# Nanobody against the DUF7673 family protein from *Pseudomonas*: a mutant-by-mutant walkthrough

Target, DUF7673 family protein: MKYSLCHALAEVFDYQQRRPAAVAAGKAALERLYPVALGHSGQSEVIGNFLLGLYDGDRHRFNLTQLRRLDLALFDDCMLVLAMDYLPEVEIHERIPGNDSIWRQLHEQWDNKAVTS

Starting nanobody, numbered straight along the chain: QVQLQESGGGLEQAGDSLRLSCAASGLTSDLKVSGWFRQAPGKEREFVAYIKLDTGYAYYTNSVKGRFTISRDNAKNTVYLQMNSLKPEDTAVYYCARSTRSSGRLFPSDYDYWGQGTQVTVSS

The predicted pose of the binder on its target:
């Protein structure tokens, strides 16, 4: 019991020490990803749907195999965003202050075209 | 079903304050979030603020941050929007909305229940 508690506390402490770097990397990755998502390429569509899936997974179901279509740098950025989004202290759209207009644009571009019927 | 009743709208001068209320009644136990939207003449309904009913966490559109405060009183099933330092561009019909969803809060389509709206007019 005492040994197991000490081990568990050490794991939580280690994660807490690494968490700020993971959040910083994820925010930087998100800032690289959203301009691509606002483009018109096939990778834009993958990243746009990926980000909307994180915004509202109940309505924006994301096909994970679409990640195979991404250049490696974009794929790595998606992984950094997922690592940041693991702990839901805030929502993905809250990570970049004042960016509700960007999320409105993402929604218009990738959700409005799929909303009919 | 849930019914929402808005109150508190009116005519104000720039720089003044106004408090809107939104009372919910009916089957309210599954509500997760409450939001405020506004619609100026000739414009689409736009997001203003939301509050997570369980935690009290509040989020604001940039143009109202620092001026508006959303709050809740869960015992009364009521959400408030305190609007300080009003500007003429705040003139709109304000709608309260509530949702049972755990995600998606920035768009009107994210919300299940809506009030009828209350007019806020700010003159210079």
């Amino acid at each position: 019991m005492k040994y197991s508690l000490c081990h568990a506390l050490a794991e939580v402490f280690d994660y807490q020490q690494r968490r700020p770097a993971a959040v910083a990397a994820g925010k930087a990755a998100l800032e690289r990803l959203y301009p691509v998502a606002l483009g018109h390429s096939g990778q834009s569509e993958v990243i746009g749907n990926f980000l909307l899936g994180l915004y509202d997974g109940d309505r924006h179901r994301f096909n994970l195999t679409q990640l195979r279509r991404l250049d490696l740098a974009l794929f790595d950025d998606c992984m950094l965003v997922l690592a940041m989004d693991y702990l839901p202290e805030v929502e993905i759209h809250e990570r970049i202050p004042g960016n509700d207009s960007i999320w409105r644009q993402l929604h218009e571009q990738w959700d409005n075209k799929a909303v009919t019927s | 079903q849930v019914q929402l009743q808005e109150s508190g709208g009116g005519l104000e001068q720039a720089g003044d304050s106004l408090r809107l209320s939104c009372a919910a009644s009916g089957l309210t136990s599954d509500l997760k979030v409450s939001g405020w939207f506004r619609q100026a003449p000739g414009k689409e309904r736009e997001f203003v603020a939301y509050i997570k009913l369980d935690t009290g966490y509040a989020y604001y559109t940039n143009s109202v941050k620092g001026r508006f405060t959303i709050s809740r009183d869960n015992a009364k099933n009521t959400v408030y929007l305190q609007m300080n330092s009003l500007k003429p561009e705040d003139t709109a019909v304000y709608y309260c909305a509530r949702s049972t969803r755990s995600s998606g809060r920035l768009f009107p389509s994210d919300y299940d229940y809506w009030g009828q709206g209350t007019q806020v007019t700010v003159s210079s």

Everything below is computed, structures and outcomes alike: a structure prediction model's view of the interface decided each result, and nothing was measured in a lab.

## Position 57 and the CDR3 tip

The first mutant combined Y57R in CDR2 with S103G in CDR3. The outcome for engagement of the target was a large predicted improvement, so both changes were carried forward. Y57 had hydrogen-bonded to and packed against the target's E94. R57 formed a salt bridge with E94, hydrogen-bonded to the backbone of E89 and packed on V90. S103 gave up a hydrogen bond to D56, and G103 made only slight contact there. A positive charge facing an acidic stretch is the likely benefit, though S103G came along with it.

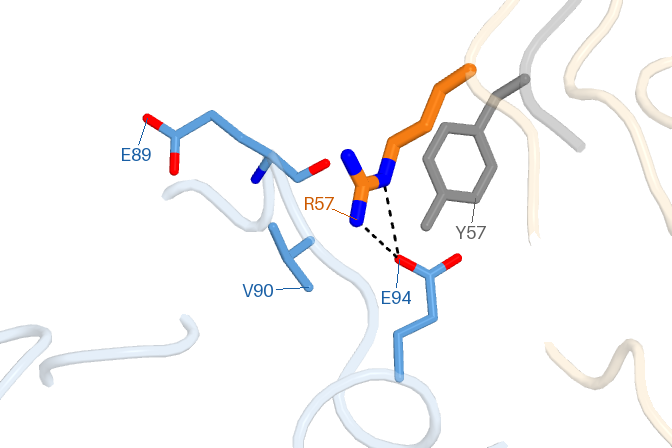
Y57R with the target's E89, V90 and E94; the old side chain is gray, the new one orange and the target's residues blue. Throughout, dashed lines are the polar contacts of just the one model drawn; the description keeps to bonds found in a majority of the models.

## Position 59 and its CDR3 partners

Next came Y59F in CDR2 with G104I in CDR3. Following these changes, the target was predicted to be bound far worse than by the parent, which stayed in place. In the parent, Y59 packed on E94, and G104 shared a backbone-to-backbone hydrogen bond with Y55. The mutant's placement was too uncertain to read new contacts. Isoleucine's bulk may not suit a spot where glycine sat so close to the target, but the two changes weren't separated.

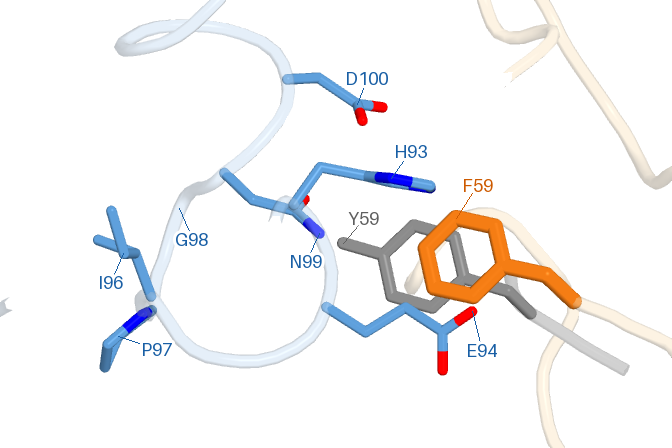
Y59F near the target's H93, E94, N99 and D100.

Another mutant carried Y59Q, S102R and D110S, the last two in CDR3. Its predicted affinity trailed the parent's by a wide margin, and none of the three was kept. S102 had hydrogen-bonded to D58, while D110 had hydrogen-bonded to Y55 and formed a salt bridge with R59. The model gave no trustworthy arrangement for the replacements. Serine at 110 has no charge to offer R59, which probably hurt.

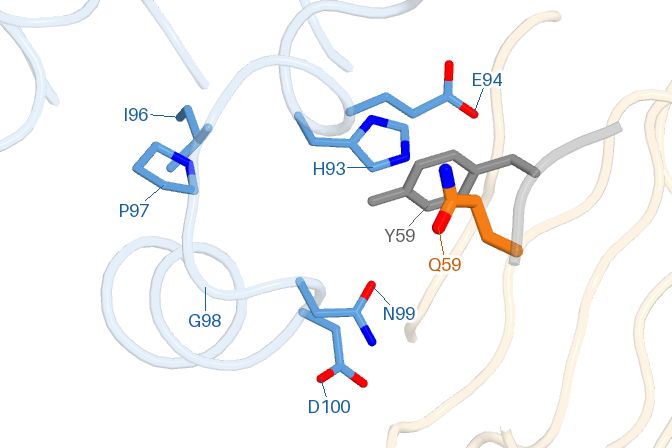
Y59Q near the target's H93, E94, N99 and D100.

Then R101S, F107A and D110Y were made together, all in CDR3. Due to them, the modelled interaction was severely undermined, and the parent held. R101 had paired with D56 while sitting near the like-charged R59. F107 had packed across Y55, W103, R104 and H107. With the new pose unreliable, only the losses can be discussed: alanine is probably too small to fill the space F107 occupied.

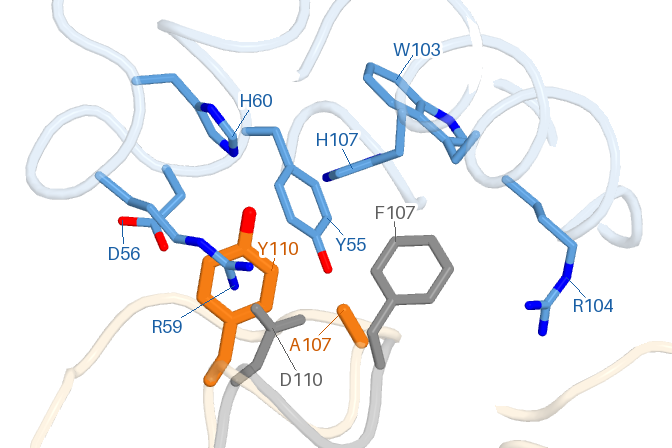
F107A and D110Y laid onto the earlier design's pose, with the target's Y55, R59, W103 and H107.

The following mutant took on Y50E and Y59F in CDR2 plus S102T in CDR3. Its engagement with the target would likely be badly impaired, according to the prediction, so the parent was unchanged. Y50 had hydrogen-bonded to H93 and E94. No dependable contacts could be read for the mutant, but glutamate at 50 would put a negative charge near E94, a likely source of repulsion.

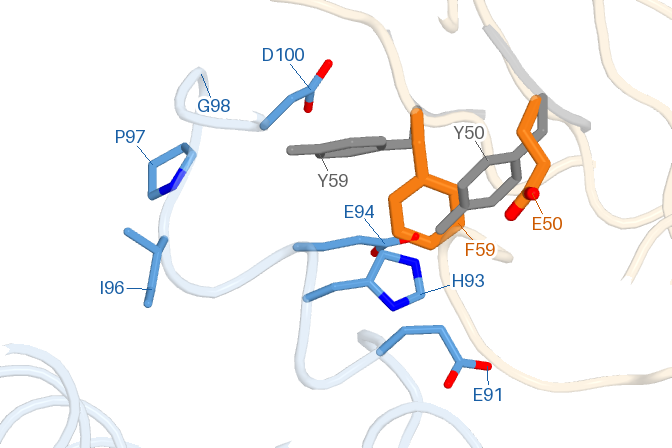
Y50E and Y59F laid onto the earlier design's pose, with the target's E91, H93, E94 and D100.

## Position 50, the CDR3 glycines and L106

Y50D in CDR2 was combined with G103I and G104P in CDR3. The predicted outcome for engagement was a heavy loss, and the parent remained. Y50's hydrogen bonds to H93 and E94 were at stake, as was G104's backbone bond with Y55. The model couldn't settle on a pose. Bulkier, stiffer residues in place of two glycines probably fit poorly in a loop this close to the target, though Y50D may have contributed too.

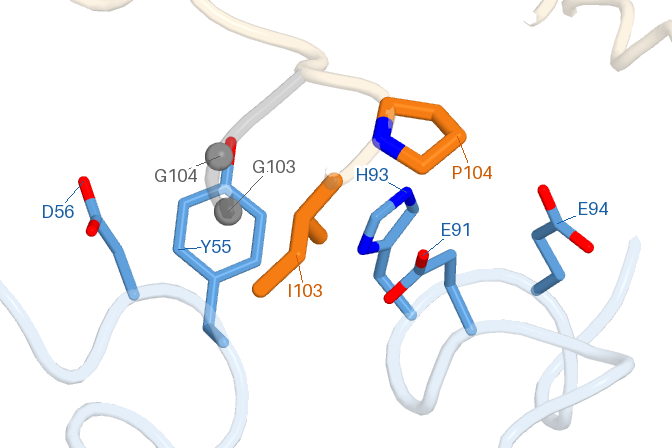
G103I and G104P laid onto the earlier design's pose, with the target's Y55, D56, H93 and E94.

R57Q in CDR2 was tried with S102R and L106E in CDR3. Following these changes, the target was predicted to be bound much worse than by the parent, which was retained. L106 had packed on Y55, H93 and W103, with its backbone hydrogen-bonded to Y55. The mutant's own contacts were too doubtful to interpret. A charged glutamate is likely a poor substitute for a greasy leucine against those rings.

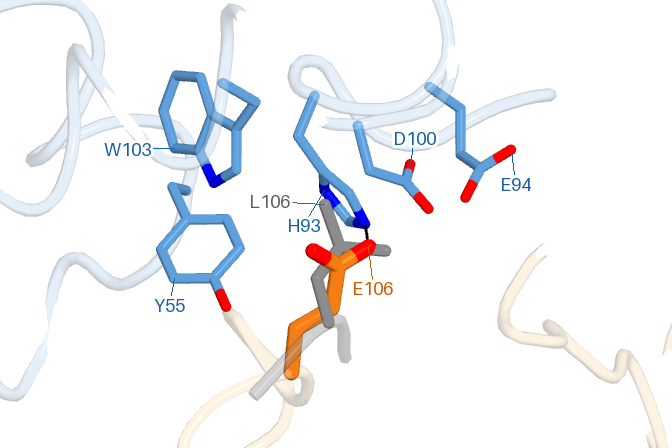
L106E with the target's Y55, H93, D100 and W103.

R57K and Y59D in CDR2 came with F107Y in CDR3. The predicted affinity fell far short of the parent's, and all three were dropped. The parent's R57 bridged to E94, Y59 packed on that same residue, and F107 covered Y55, W103, R104 and H107. Again there was no reliable new pose. Aspartate at 59 would bring a negative charge towards E94, a plausible problem. F107Y can't be judged from this combination.

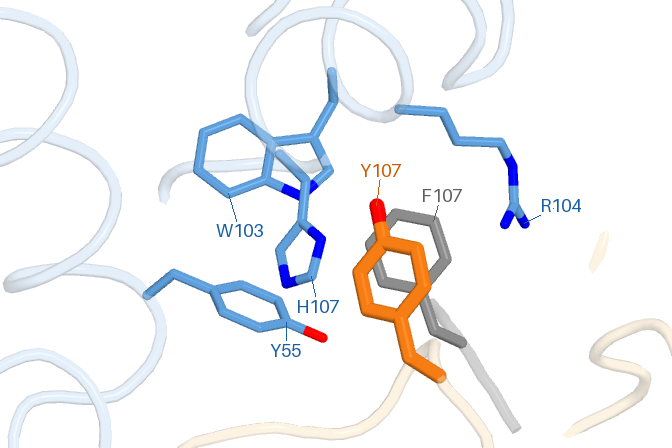
F107Y with the target's Y55, W103, R104 and H107.

## Across CDR2 and CDR3

Y59L in CDR2 was joined by G103K and S109P in CDR3. Due to these changes, the interaction was predicted to be undermined, plainly though not drastically, and the parent stood. This time the pose was readable. L59 still packed on E94, K103 packed on D56, and P109 kept a hydrogen bond to R59 through its backbone. Elsewhere, K52 lost its salt bridge with E91, R57 its bond to E89's backbone, and S102 its bond to D58. Those lost polar contacts probably outweighed the gains.

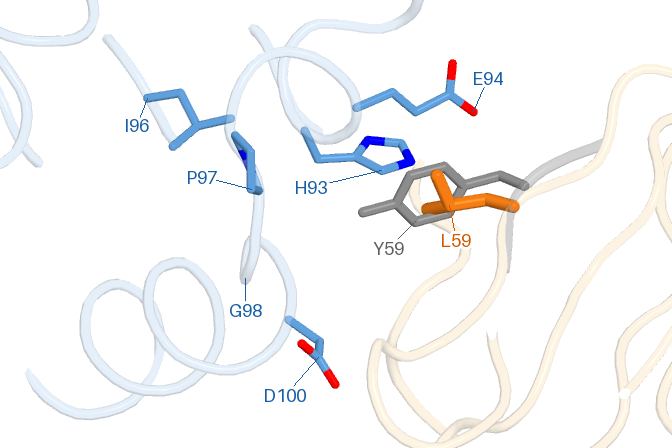
Y59L with the target's H93, E94 and D100.

Y59R in CDR2 was then paired with R101Q and R105T in CDR3. A binder taking on these changes would likely have its engagement strongly impaired, by the prediction, so the parent carried on. R101 had paired with D56, and R105 had packed on H93 while its backbone bonded to Y55. An arginine at 59 might look attractive beside E94, yet the mutant had no confident placement, and the contacts don't explain the loss.

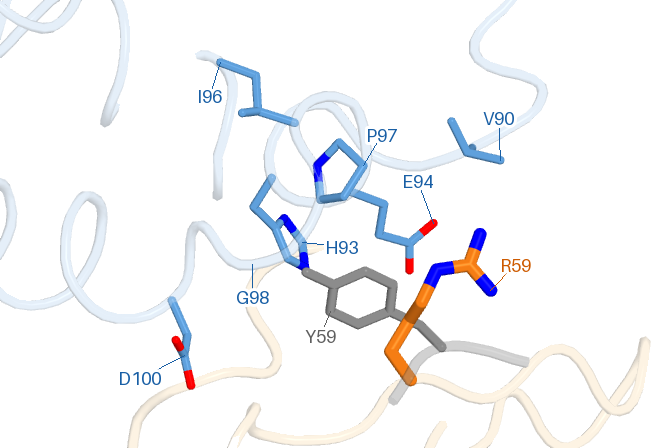
Y59R with the target's V90, H93, E94 and D100.

R101S, R105G and F107Y, all in CDR3, made up the next mutant. The predicted outcome for engagement was a clear improvement, and this became the parent. S101 hydrogen-bonded to D56 and packed on R59. G105 kept the backbone bond to Y55, and Y107 still packed on Y55, W103 and H107. S99 and D112 picked up R59 as S109 and D110 let go of it. Removing R101's positive charge from beside R59 may have helped, but the changes came as a set.

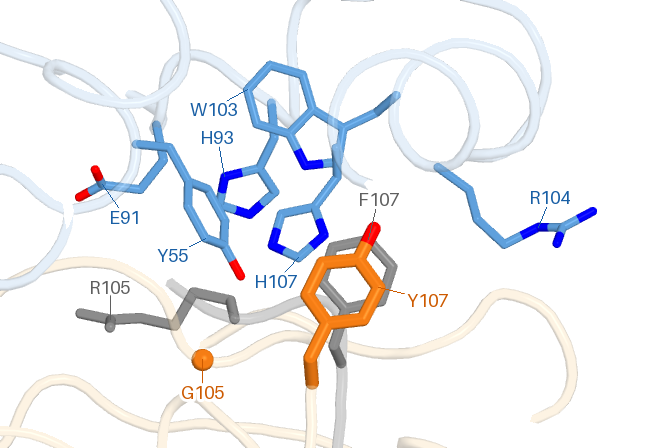
R105G and F107Y with the target's Y55, H93, W103 and H107.

## Positions 57 and 107

R57Y in CDR2 was combined with S102Y and G103S in CDR3. Following these changes, the target was predicted to be bound far worse than by the parent, which stayed. R57 had by now formed salt bridges with both E91 and E94; Y57 kept only E94, by hydrogen bonding and packing. S103 packed on D56, but Y102 made little of D58, where S102's backbone had hydrogen-bonded. Tyrosine's bulk at 102 is one likely culprit.

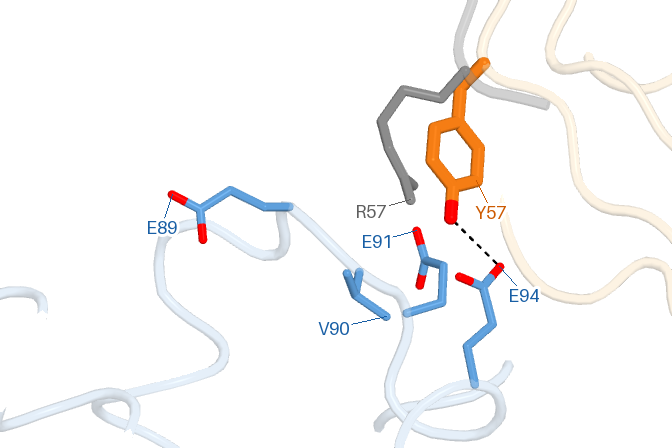
R57Y with the target's E89, V90, E91 and E94.

R57K was next tried with Y107N in CDR3. The predicted affinity trailed the parent's by a plain margin, so neither was adopted. K57 only grazed E89, without arginine's salt bridges. N107 hydrogen-bonded to and packed on H107, but lost Y55 and W103. A small polar side chain probably can't replace the aromatic packing of tyrosine.

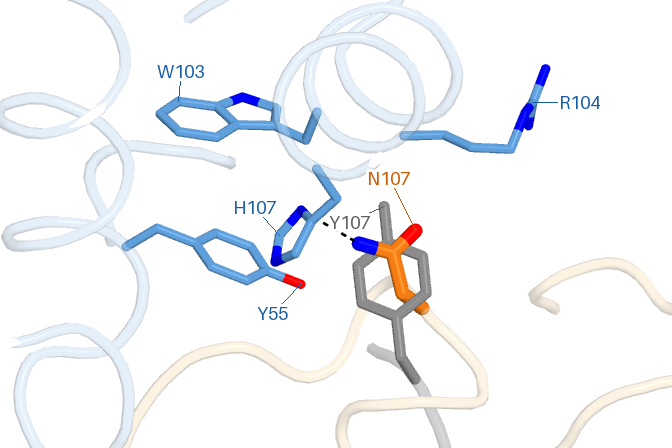
Y107N with the target's Y55, W103, R104 and H107.

Another mutant held R57Y, G103S and Y107L. Due to these changes, the modelled interaction was heavily undermined, and the parent was kept. Y57 again held E94 alone, S103 hydrogen-bonded to D56, and L107 packed on W103, R104 and H107 but not Y55. Many contacts survived, so they don't account for so large a loss.

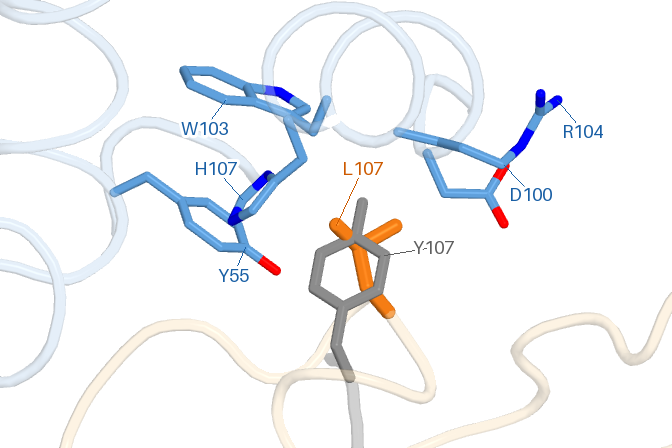
Y107L with the target's Y55, D100, W103 and H107.

R57N and Y107L were then combined with D112Y, also in CDR3. With these taken on, engagement would likely be preserved: the prediction was about level with the parent, which wasn't replaced. N57 barely met E89, L107 packed on R104 and H107, and Y112 lost D112's salt bridge with R59. S99 and S101 also lost R59, while L106 gained packing on D100. The contacts alone would suggest something worse, so the level result remains unexplained.

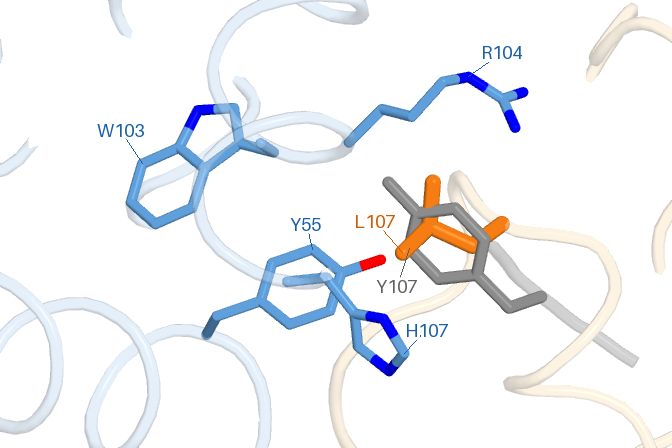
Y107L with the target's Y55, W103, R104 and H107.

R57Y was also tested with L106E. The predicted outcome for engagement was a large loss, and the parent remained. L106 had packed on Y55 and H93, and R57 had bridged to E91 and E94. The new pose was too uncertain for contact reading, but a charge at 106 again seems a likely misfit.

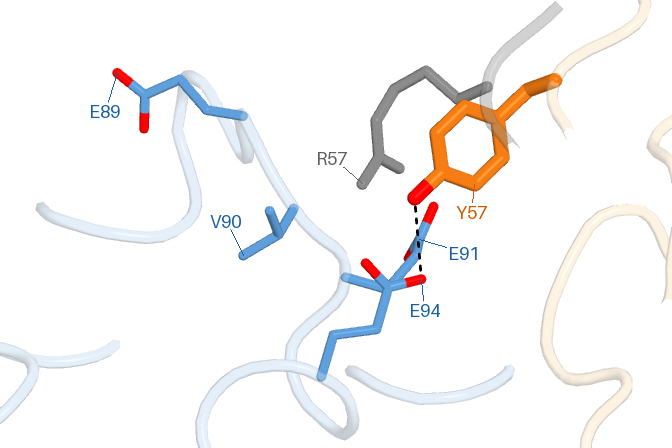
R57Y with the target's E89, V90, E91 and E94.

## The CDR2 turn and the CDR3 flanks

D54L and T55D in CDR2 were made with T100I in CDR3. Following these changes, the target was predicted to be bound better than by the parent, and the mutant took its place. Neither 54 nor 55 touched the target steadily before or after, and I100 only brushed R59. Y59 gained packing on H93, but Y50 lost its bond to E94, and R57 lost E94 and V90. The contacts don't explain this gain.

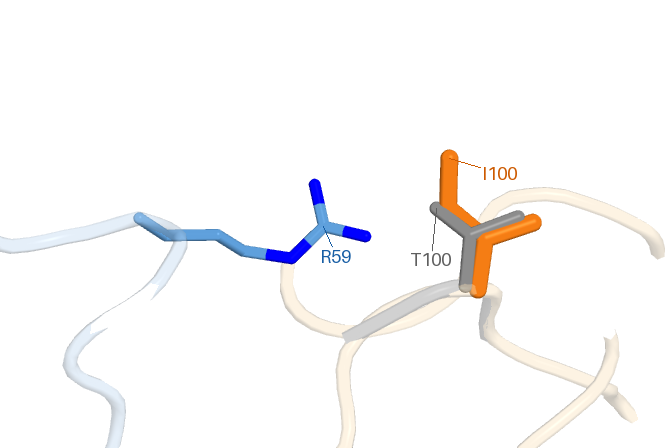
T100I with the target's R59.

D110I and D112E were then tried in CDR3. The predicted affinity was far below the parent's, and the parent was left alone. D110 had hydrogen-bonded to Y55, with its backbone bonded to R59, and D112 had formed a salt bridge with R59. The mutant couldn't be placed confidently. Isoleucine has no polar group to replace aspartate's bond to Y55, a likely part of the loss.

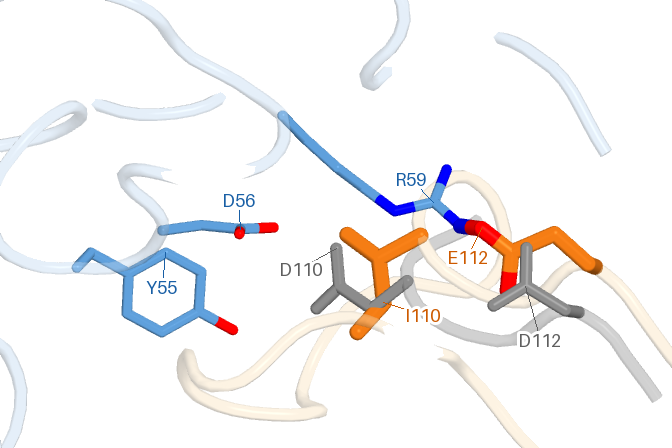
D110I and D112E with the target's Y55, D56 and R59.

The overall best was therefore the mutant that added D54L, T55D and T100I to Y57R, S103G, R101S, R105G and F107Y. It was predicted to be far better than the start.

Final nanobody: QVQLQESGGGLEQAGDSLRLSCAASGLTSDLKVSGWFRQAPGKEREFVAYIKLLDGRAYYTNSVKGRFTISRDNAKNTVYLQMNSLKPEDTAVYYCARSISSGGGLYPSDYDYWGQGTQVTVSS

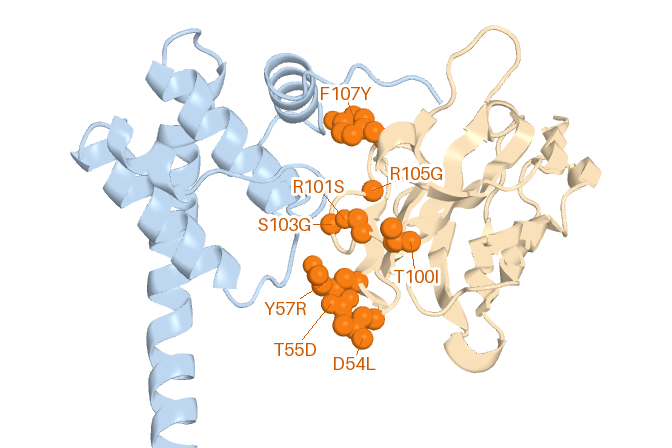
The whole final complex, target pale blue and binder pale orange, with the side chains that differ from the start as orange spheres.

## What this target wants from a binder

The predictions favor a greasy leucine at 106 against Y55 and H93; both mutants with glutamate there fell far behind. At 107 they favor a large aromatic over Y55, W103 and H107. Phenylalanine and tyrosine both appeared in leading designs, alanine and asparagine only in losing ones, and leucine gave mixed results.

In CDR2, tyrosines at 50 and 59 look worth keeping near H93 and E94. Acids at 50, and every replacement at 59, appeared only in losing mutants, though never alone. Arginine at 57 suits the acidic stretch from E89 to E94, but asparagine's level result says it isn't strictly essential.

In CDR3, the predictions favor serine at 102, glycine at 103 and 104, and aspartate at 110, again judged from combinations. An acid at 112 can pair with R59, though one mutant held level without it. Arginines at 101 and 105 proved dispensable in the right company. The gain from 54, 55 and 100 is best treated as a package whose cause is unknown.